# Fitting a minibinder to a pyridoxamine 5'-phosphate oxidase family protein

How does a small protein cover a greasy patch without stranding the polar groups around it? The target, a pyridoxamine 5'-phosphate oxidase family protein from Actinomycetes, presents a helix in which leucines sit beside glutamine and glutamate, with strands and loops nearby. A binder must match that shape while offering partners to the polar atoms it takes out of water.

Target sequence: MGTTDPGTDVKPVLIDLDEDTCWQLLETVSVGRLAWVDAQGPVVVPVNLAVSAGSVVVRTAAYSTIAREVDDSRVAVEVDLFDDQARTGWSVLVRGVARVLLEPAPADAPTAWPTGTKSATVRIRPTKVTGRRLARPV

Starting binder: SKTVAELAAESAALLSKYVVNGGLPEDKKAVIAKVVEAINLARSLGVENLSPEDKKAYRRFKKLYKRLQ

All structures and binding outcomes here are computed, with no affinity measurements behind them.

At the start, helix 1 of the binder lies against the target helix and neighboring strands, while helix 3 meets target Gln24 and Glu27. Each variant makes one substitution in the parent sequence, meaning the best design so far. The parent changes only when a variant improves on it.

## 1. Asparagine in place of Lys63

Binder Lys63, on helix 3, forms a salt bridge with target Glu27. Would asparagine tighten or loosen the grip?

Prediction: Tighten it, by a wide margin. Asn63 both hydrogen-bonds to Glu27 and rests against it, suggesting that a short amide fits here better than a long, flexible cation. This variant becomes the parent sequence.

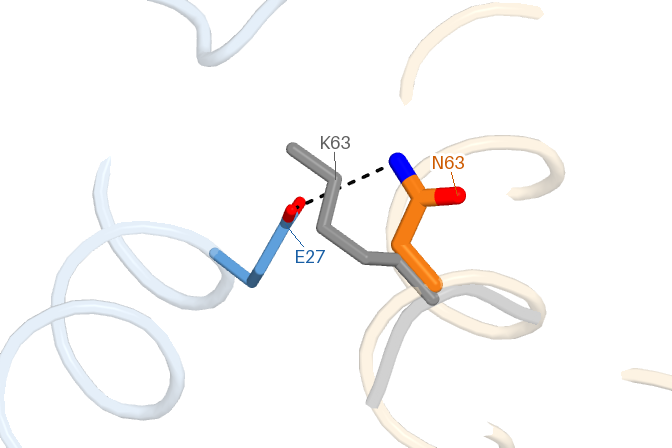
Asparagine (orange) in place of Lys63 (gray) beside target Glu27 (blue), with the old binder laid onto the new pose. The close-ups each come from a single predicted structure, whose polar contacts are dashed; some don't hold up in repeat predictions, and the text doesn't count them.

## 2. Alanine in place of Arg60

Binder Arg60, on helix 3, only grazes target Glu27 in the new parent. Suppose someone swaps in alanine. Would that be an upgrade for binding?

Prediction: No, a large downgrade. Ala60 grazes Glu27 too, so the contacts do not explain the loss.

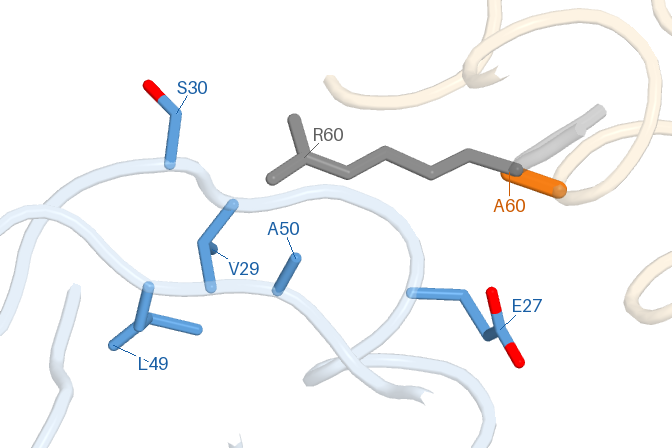
Alanine in place of Arg60, with target Glu27, Val29, Ser30, Leu49 and Ala50.

## 3. Leucine in place of Arg60

Is a variant with leucine at binder position 60, where arginine just brushes target Glu27, worth pursuing for binding?

Prediction: No, it is expected to bind far worse. Leu60 settles against Glu27, but binder Val19, Asn63 and Arg67 lose their packing with target Arg133, Glu27 and Trp23, respectively. Those losses may outweigh the local gain.

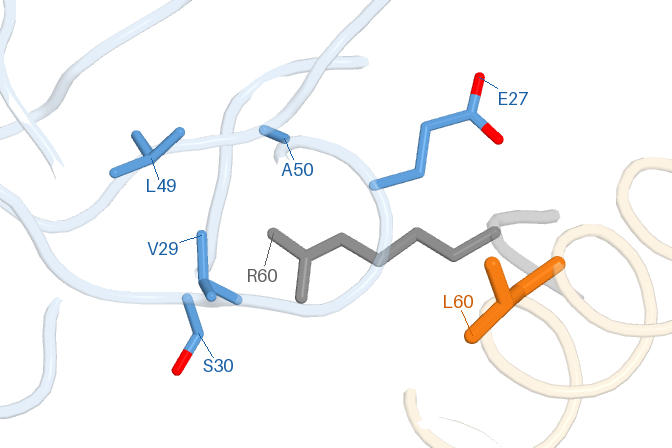
Leucine in place of Arg60, near target Glu27, Val29 and Leu49.

## 4. Threonine in place of Arg60

Threonine is small and polar. Is it likely to strengthen binding in place of binder Arg60, with its glancing contact to target Glu27?

Prediction: No, it probably weakens binding greatly. Thr60 lies against Glu27, yet closer contact there apparently cannot replace arginine's reach or charge. Arg60 stays.

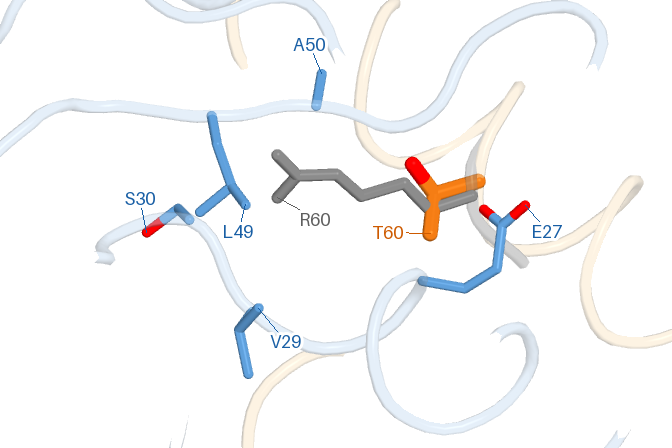
Threonine in place of Arg60, near target Glu27, Ser30 and Ala50.

## 5. Lysine in place of Arg67

Binder Arg67, on helix 3, forms salt bridges with target Asp20 and Glu27 and leans on Trp23 and Gln24. True or false: lysine here makes a weaker binder.

Prediction: True, it is modelled as much weaker. Lys67 keeps only the Asp20 bridge, while binder Asn63 and Leu64 stop packing against target Glu27 and Gln24. Charge alone seems insufficient, since arginine's broad, flat guanidinium group can serve several partners at once.

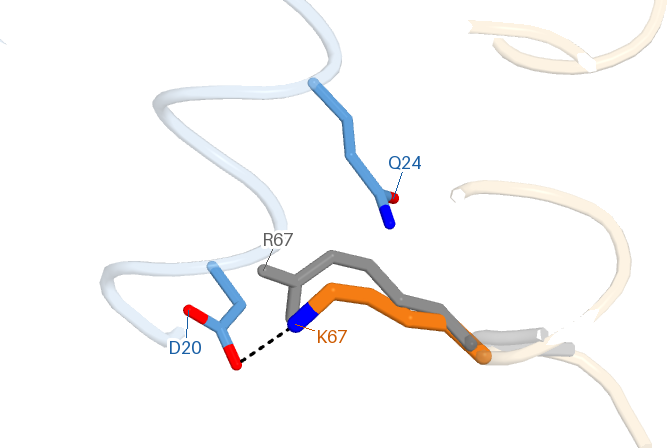
Lysine in place of Arg67 beside target Asp20 and Gln24, with the old binder laid onto the new pose.

## 6. Isoleucine in place of Leu15

Binder Leu15, on helix 1, nestles among target Gln24, Leu25 and Thr28. Consider its isomer, isoleucine. Is it worth it?

Prediction: Probably not; binding is predicted to fall sharply. Ile15 keeps only Thr28, although binder Leu64 gains contact with target Glu27. Branching next to the backbone may put bulk where the two helices cannot accommodate it.

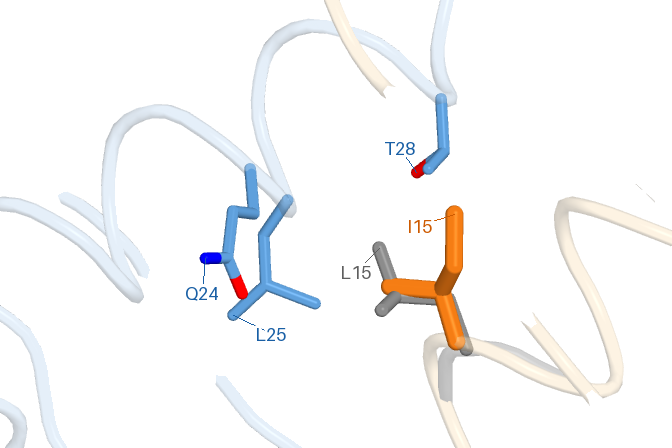
Isoleucine in place of Leu15, with target Gln24, Leu25 and Thr28.

## 7. Tyrosine in place of Val19

Binder Val19, on helix 1, sits against target Leu17, Thr21, Leu25 and Arg133. Would tyrosine tighten or loosen the grip?

Prediction: Loosen it severely. Tyr19 keeps those neighbors and adds target Trp90, but the binder shifts. Its Ala12 moves from target Thr28 to Gln24, its Leu15 loses Gln24, and its Val20 trades packing with target Thr88 for Leu81 while gaining a backbone hydrogen bond to Thr88. The ring is probably too large for the original arrangement.

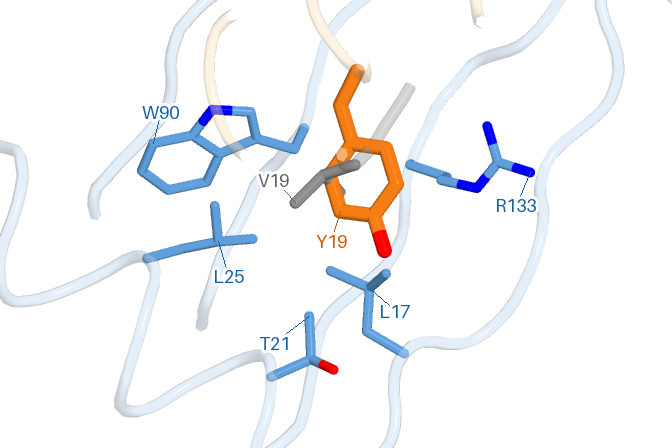
Tyrosine in place of Val19, with target Leu17, Thr21, Leu25, Trp90 and Arg133.

## 8. Valine in place of Leu68

Binder Leu68, near the end of helix 3, scarcely reaches target Gln24. Suppose valine takes its place. Would that be an upgrade for binding?

Prediction: No, a downgrade. Val68 makes the same marginal contact, so the interface offers no explanation. Valine's lower preference for helices is one possible cause.

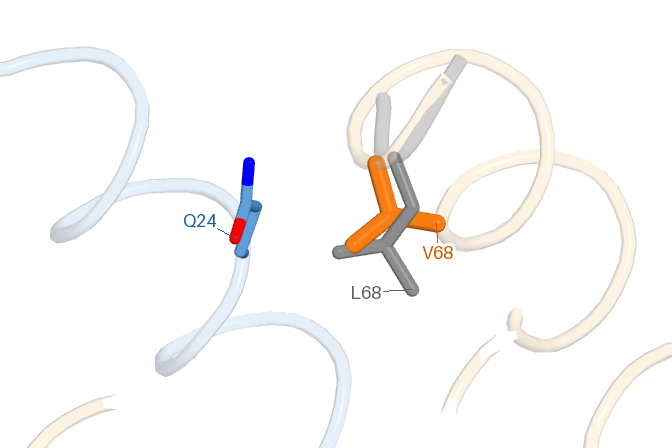
Valine in place of Leu68, beside target Gln24.

## 9. Histidine in place of Leu15

Binder Leu15 covers target Gln24, Leu25 and Thr28. Is the histidine variant worth pursuing for binding?

Prediction: No, it is expected to bind far worse. The variant cannot be placed reliably on the target, so its contacts are unknown. A rigid, polar ring may be a poor partner for the hydrocarbon side chain of Leu25.

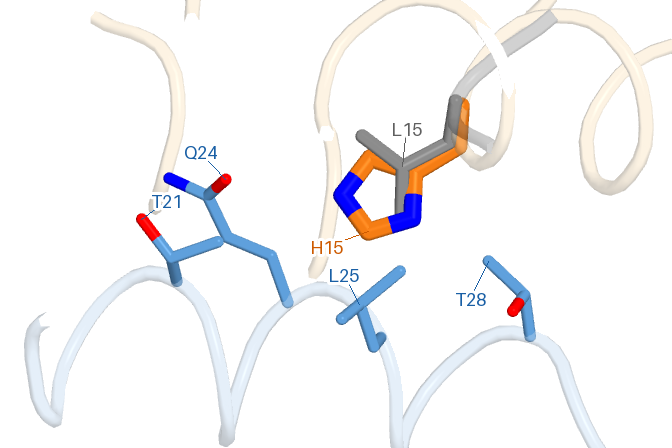
Histidine in place of Leu15 near target Thr21, Gln24, Leu25 and Thr28, with the variant laid onto the earlier design's pose.

## 10. Isoleucine in place of Val20

Binder Val20, on helix 1, rests on target strand residues Thr88 and Gly89, and its backbone hydrogen-bonds to target Arg133. Is isoleucine likely to strengthen binding?

Prediction: Yes, likely. Ile20 preserves these contacts and also reaches target Trp90. Its extra carbon plausibly buries more hydrophobic surface while retaining valine's branched shape. The substitution joins Asn63 in the parent sequence.

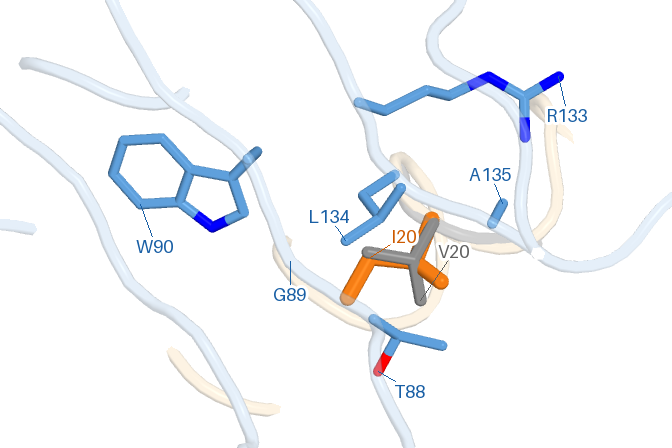
Isoleucine in place of Val20, with target Thr88, Gly89, Trp90 and Arg133.

## 11. Phenylalanine in place of Leu15

In the updated parent, binder Leu15 contacts target Gln24 and Leu25. True or false: phenylalanine here makes a weaker binder.

Prediction: True, computed binding is much weaker. Phe15 touches the same residues, but the binder moves. Its Asn63 loses hold of target Glu27 and its Lys56 loses a hydrogen bond to target Ala109, though its Arg60 and Arg67 gain packing with target Glu27 and Asp20. Making room for the ring seems to disturb helix 3.

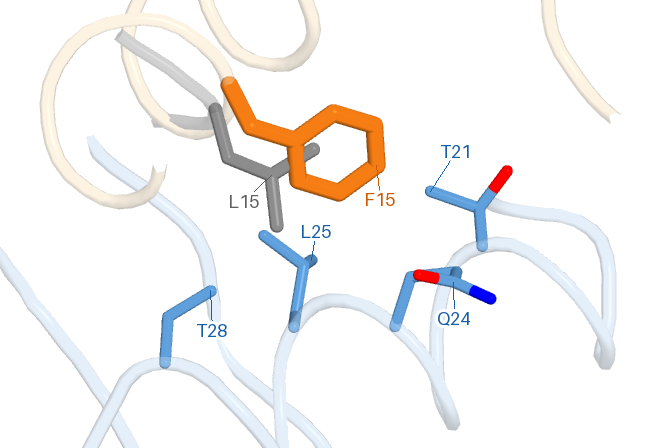
Phenylalanine in place of Leu15, with target Thr21, Gln24, Leu25 and Thr28.

## 12. Histidine in place of Arg60

Binder Arg60 now hydrogen-bonds to the backbone of target Leu49. Histidine can also donate a hydrogen bond. Is the swap worth it?

Prediction: Probably not; a steep fall in binding is predicted. His60 gives up Leu49 and instead hydrogen-bonds to and presses against target Glu27. Binder Asn63 loses Glu27, and binder Arg67 loses target Trp23. The shorter residue appears to compete for a partner that is already taken.

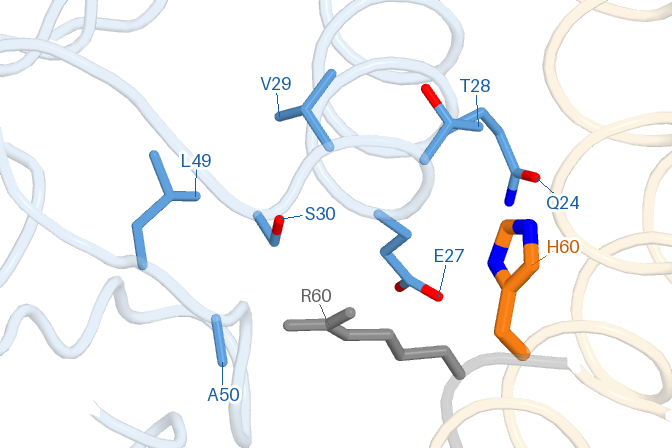
Histidine in place of Arg60, with target Gln24, Glu27, Thr28 and Leu49.

## 13. Isoleucine in place of Val19

Binder Val19 currently touches target Leu17, Thr21 and Leu25. Would isoleucine tighten or loosen the grip?

Prediction: Loosen it greatly. Ile19 retains those contacts and adds packing and a backbone hydrogen bond with target Arg133, while binder Lys56 gains a bond to the backbone of target Ala107. However, binder Asn63 loses its hydrogen bond to target Glu27, and binder Leu68 leaves target Gln24. Even a little extra bulk here may unsettle helix 3, though the contacts hardly explain so large a loss.

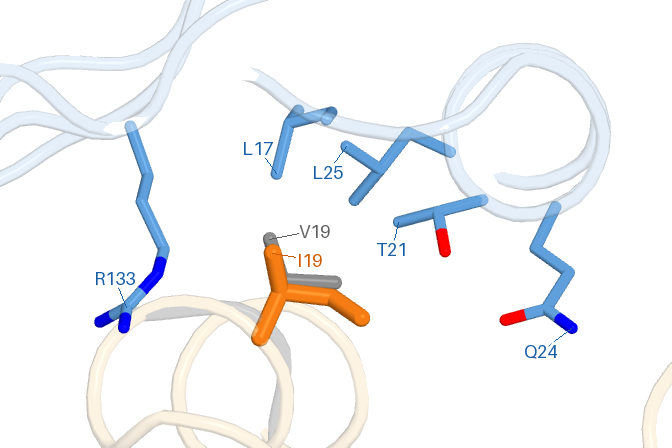
Isoleucine in place of Val19, with target Leu17, Thr21, Leu25 and Arg133.

## 14. Valine in place of Arg60

Suppose someone swaps in valine for binder Arg60, which bonds to the backbone of target Leu49. Would that be an upgrade for binding?

Prediction: No, a large downgrade. Val60 lies against target Glu27, and its side chain cannot hydrogen-bond. Binder Asn63 loses its Glu27 packing, and binder Arg67 loses both target Trp23 and the Glu27 salt bridge. As with the other replacements here, the long, charged side chain is probably what is missed.

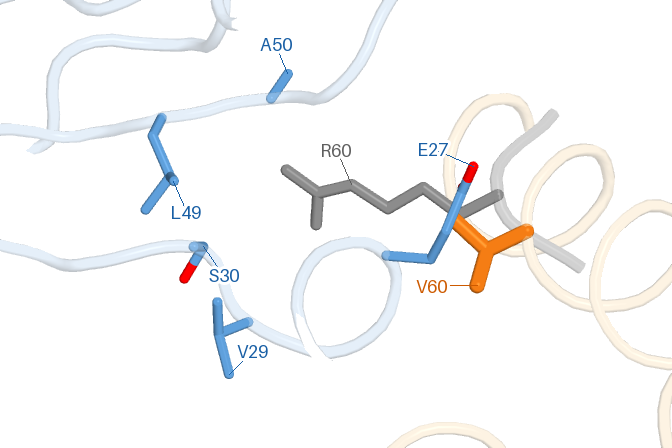
Valine in place of Arg60, with target Glu27, Val29, Ser30 and Leu49.

## 15. Tryptophan in place of Ile20

Binder Ile20 spans target Thr88, Gly89 and Trp90, with a backbone hydrogen bond to Arg133. Is the tryptophan variant worth pursuing for binding?

Prediction: No, it is expected to bind far worse. Trp20 keeps Thr88 and the backbone bond but loses Gly89 and Trp90. The large indole presumably cannot lie as close to the strand as valine or isoleucine can.

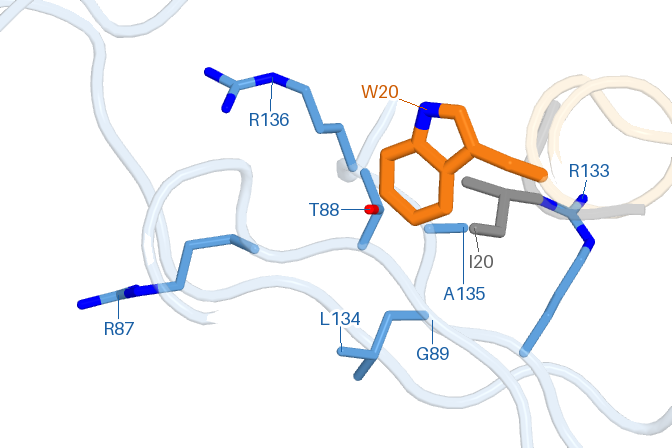
Tryptophan in place of Ile20, with target Arg87, Thr88, Gly89 and Arg133.

## 16. Phenylalanine in place of Asn63

Binder Asn63 sits against target Glu27 and hydrogen-bonds to it. Is phenylalanine likely to strengthen binding?

Prediction: No, it probably weakens binding a great deal. Phe63 touches Glu27 without a hydrogen bond. Binder Arg67 leaves target Trp23 and switches its salt bridge from Glu27 to Asp20, binder Leu68 loses target Gln24, and binder Arg60 gains a bond to the Glu27 backbone. A nonpolar ring likely makes a poor neighbor for the carboxylate.

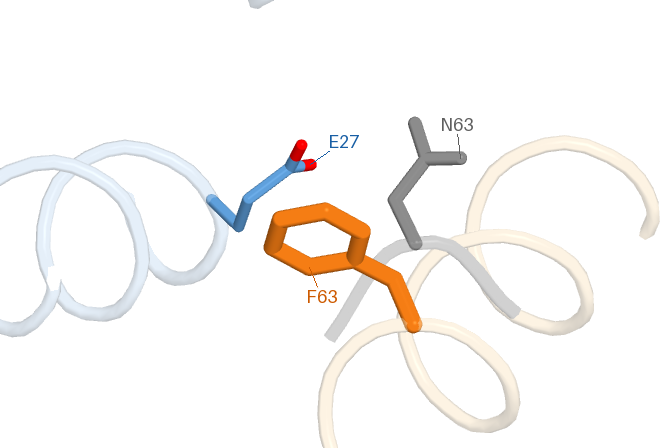
Phenylalanine in place of Asn63, beside target Glu27.

## 17. Alanine in place of Leu15

Binder Leu15 rests against target Gln24 and Leu25. True or false: trimming it to alanine makes a weaker binder.

Prediction: True, it is modelled as weaker. Ala15 merely skims target Leu25 and Thr28, while binder Lys56 gains contacts with target Ala107 and Pro110. The setback is milder than with isoleucine, histidine or phenylalanine, suggesting that a gap here costs less than an ill-fitting side chain.

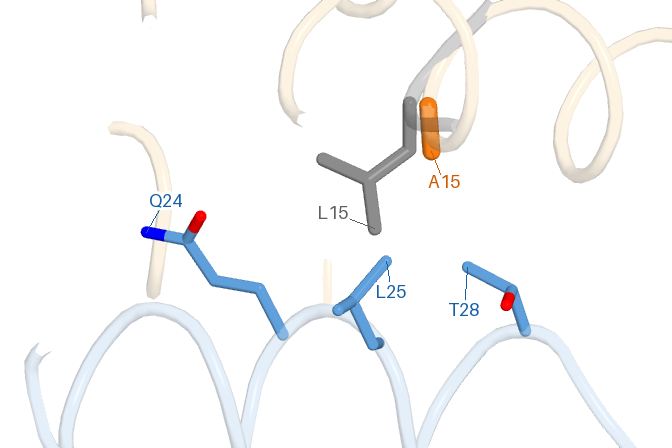
Alanine in place of Leu15, with target Gln24, Leu25 and Thr28.

## 18. Aspartate in place of Lys56

Binder Lys56, on helix 3, hydrogen-bonds to a target loop at Thr111 and the backbone of Ala109. Aspartate would shorten the side chain and reverse its charge. Is it worth it?

Prediction: Probably, yes. A gain in binding is predicted. Asp56 releases Ala109 and hydrogen-bonds to both the backbone and the side chain of Thr111. A carboxylate can accept bonds from an amide NH and a hydroxyl together, which may hold the loop with less loss of flexibility than lysine suffers. The substitution is kept.

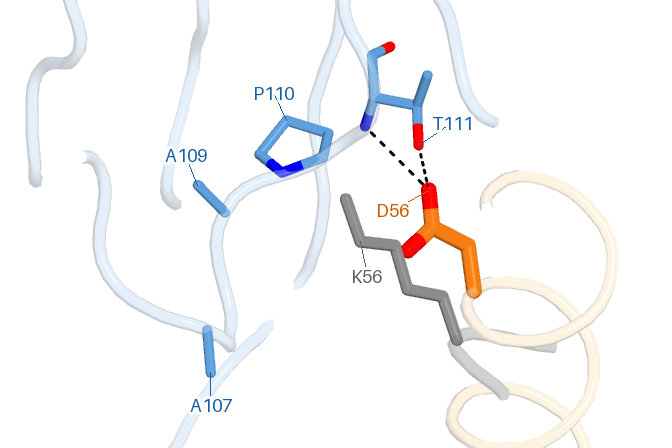
Aspartate in place of Lys56, with target Ala107, Ala109, Pro110 and Thr111.

## What does this target want from a binder?

The best design has aspartate in place of Lys56, isoleucine in place of Val20 and asparagine in place of Lys63. Its interface is modelled with confidence, and it is predicted to bind far better than the start.

Final sequence: SKTVAELAAESAALLSKYVINGGLPEDKKAVIAKVVEAINLARSLGVENLSPEDKDAYRRFKNLYKRLQ

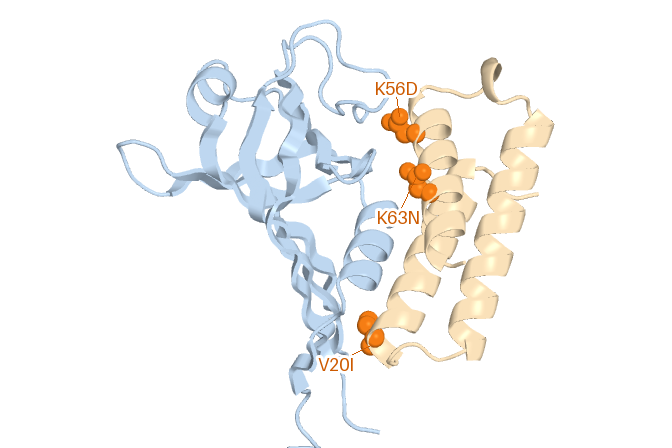
The whole final complex, with the target pale blue, the binder pale orange and the side chains that differ from the start as orange spheres.

On binder helix 1, the predictions favor aliphatic side chains of exact shape: leucine at 15 against the target helix, valine at 19 beside target Leu17 and Leu25, and isoleucine at 20 over target Thr88 and Gly89. The same step from valine to isoleucine helps at 20 and hurts at 19, so each position needs its own fit. Binder Ala12 and Ser16 meet target Thr28 and Trp90, but no variant tests them.

On helix 3, the predictions favor polar groups of matched length. Short aspartate at 56 pairs with target Thr111, and short asparagine at 63 with target Glu27. Arginine suits 60, where in the final model it bonds to the backbones of target Val29 and Leu49 and lies along Ser30 and Ala50. It also suits 67, where it combines a Glu27 salt bridge with packing against target Trp23 and Gln24. Leucine is preferred to valine at 68.

The predictions argue against aromatic rings at binder positions 15, 19, 20 and 63, against shortening either arginine, and against local gains in contact that cost Asn63 or Arg67 their hold on the target helix.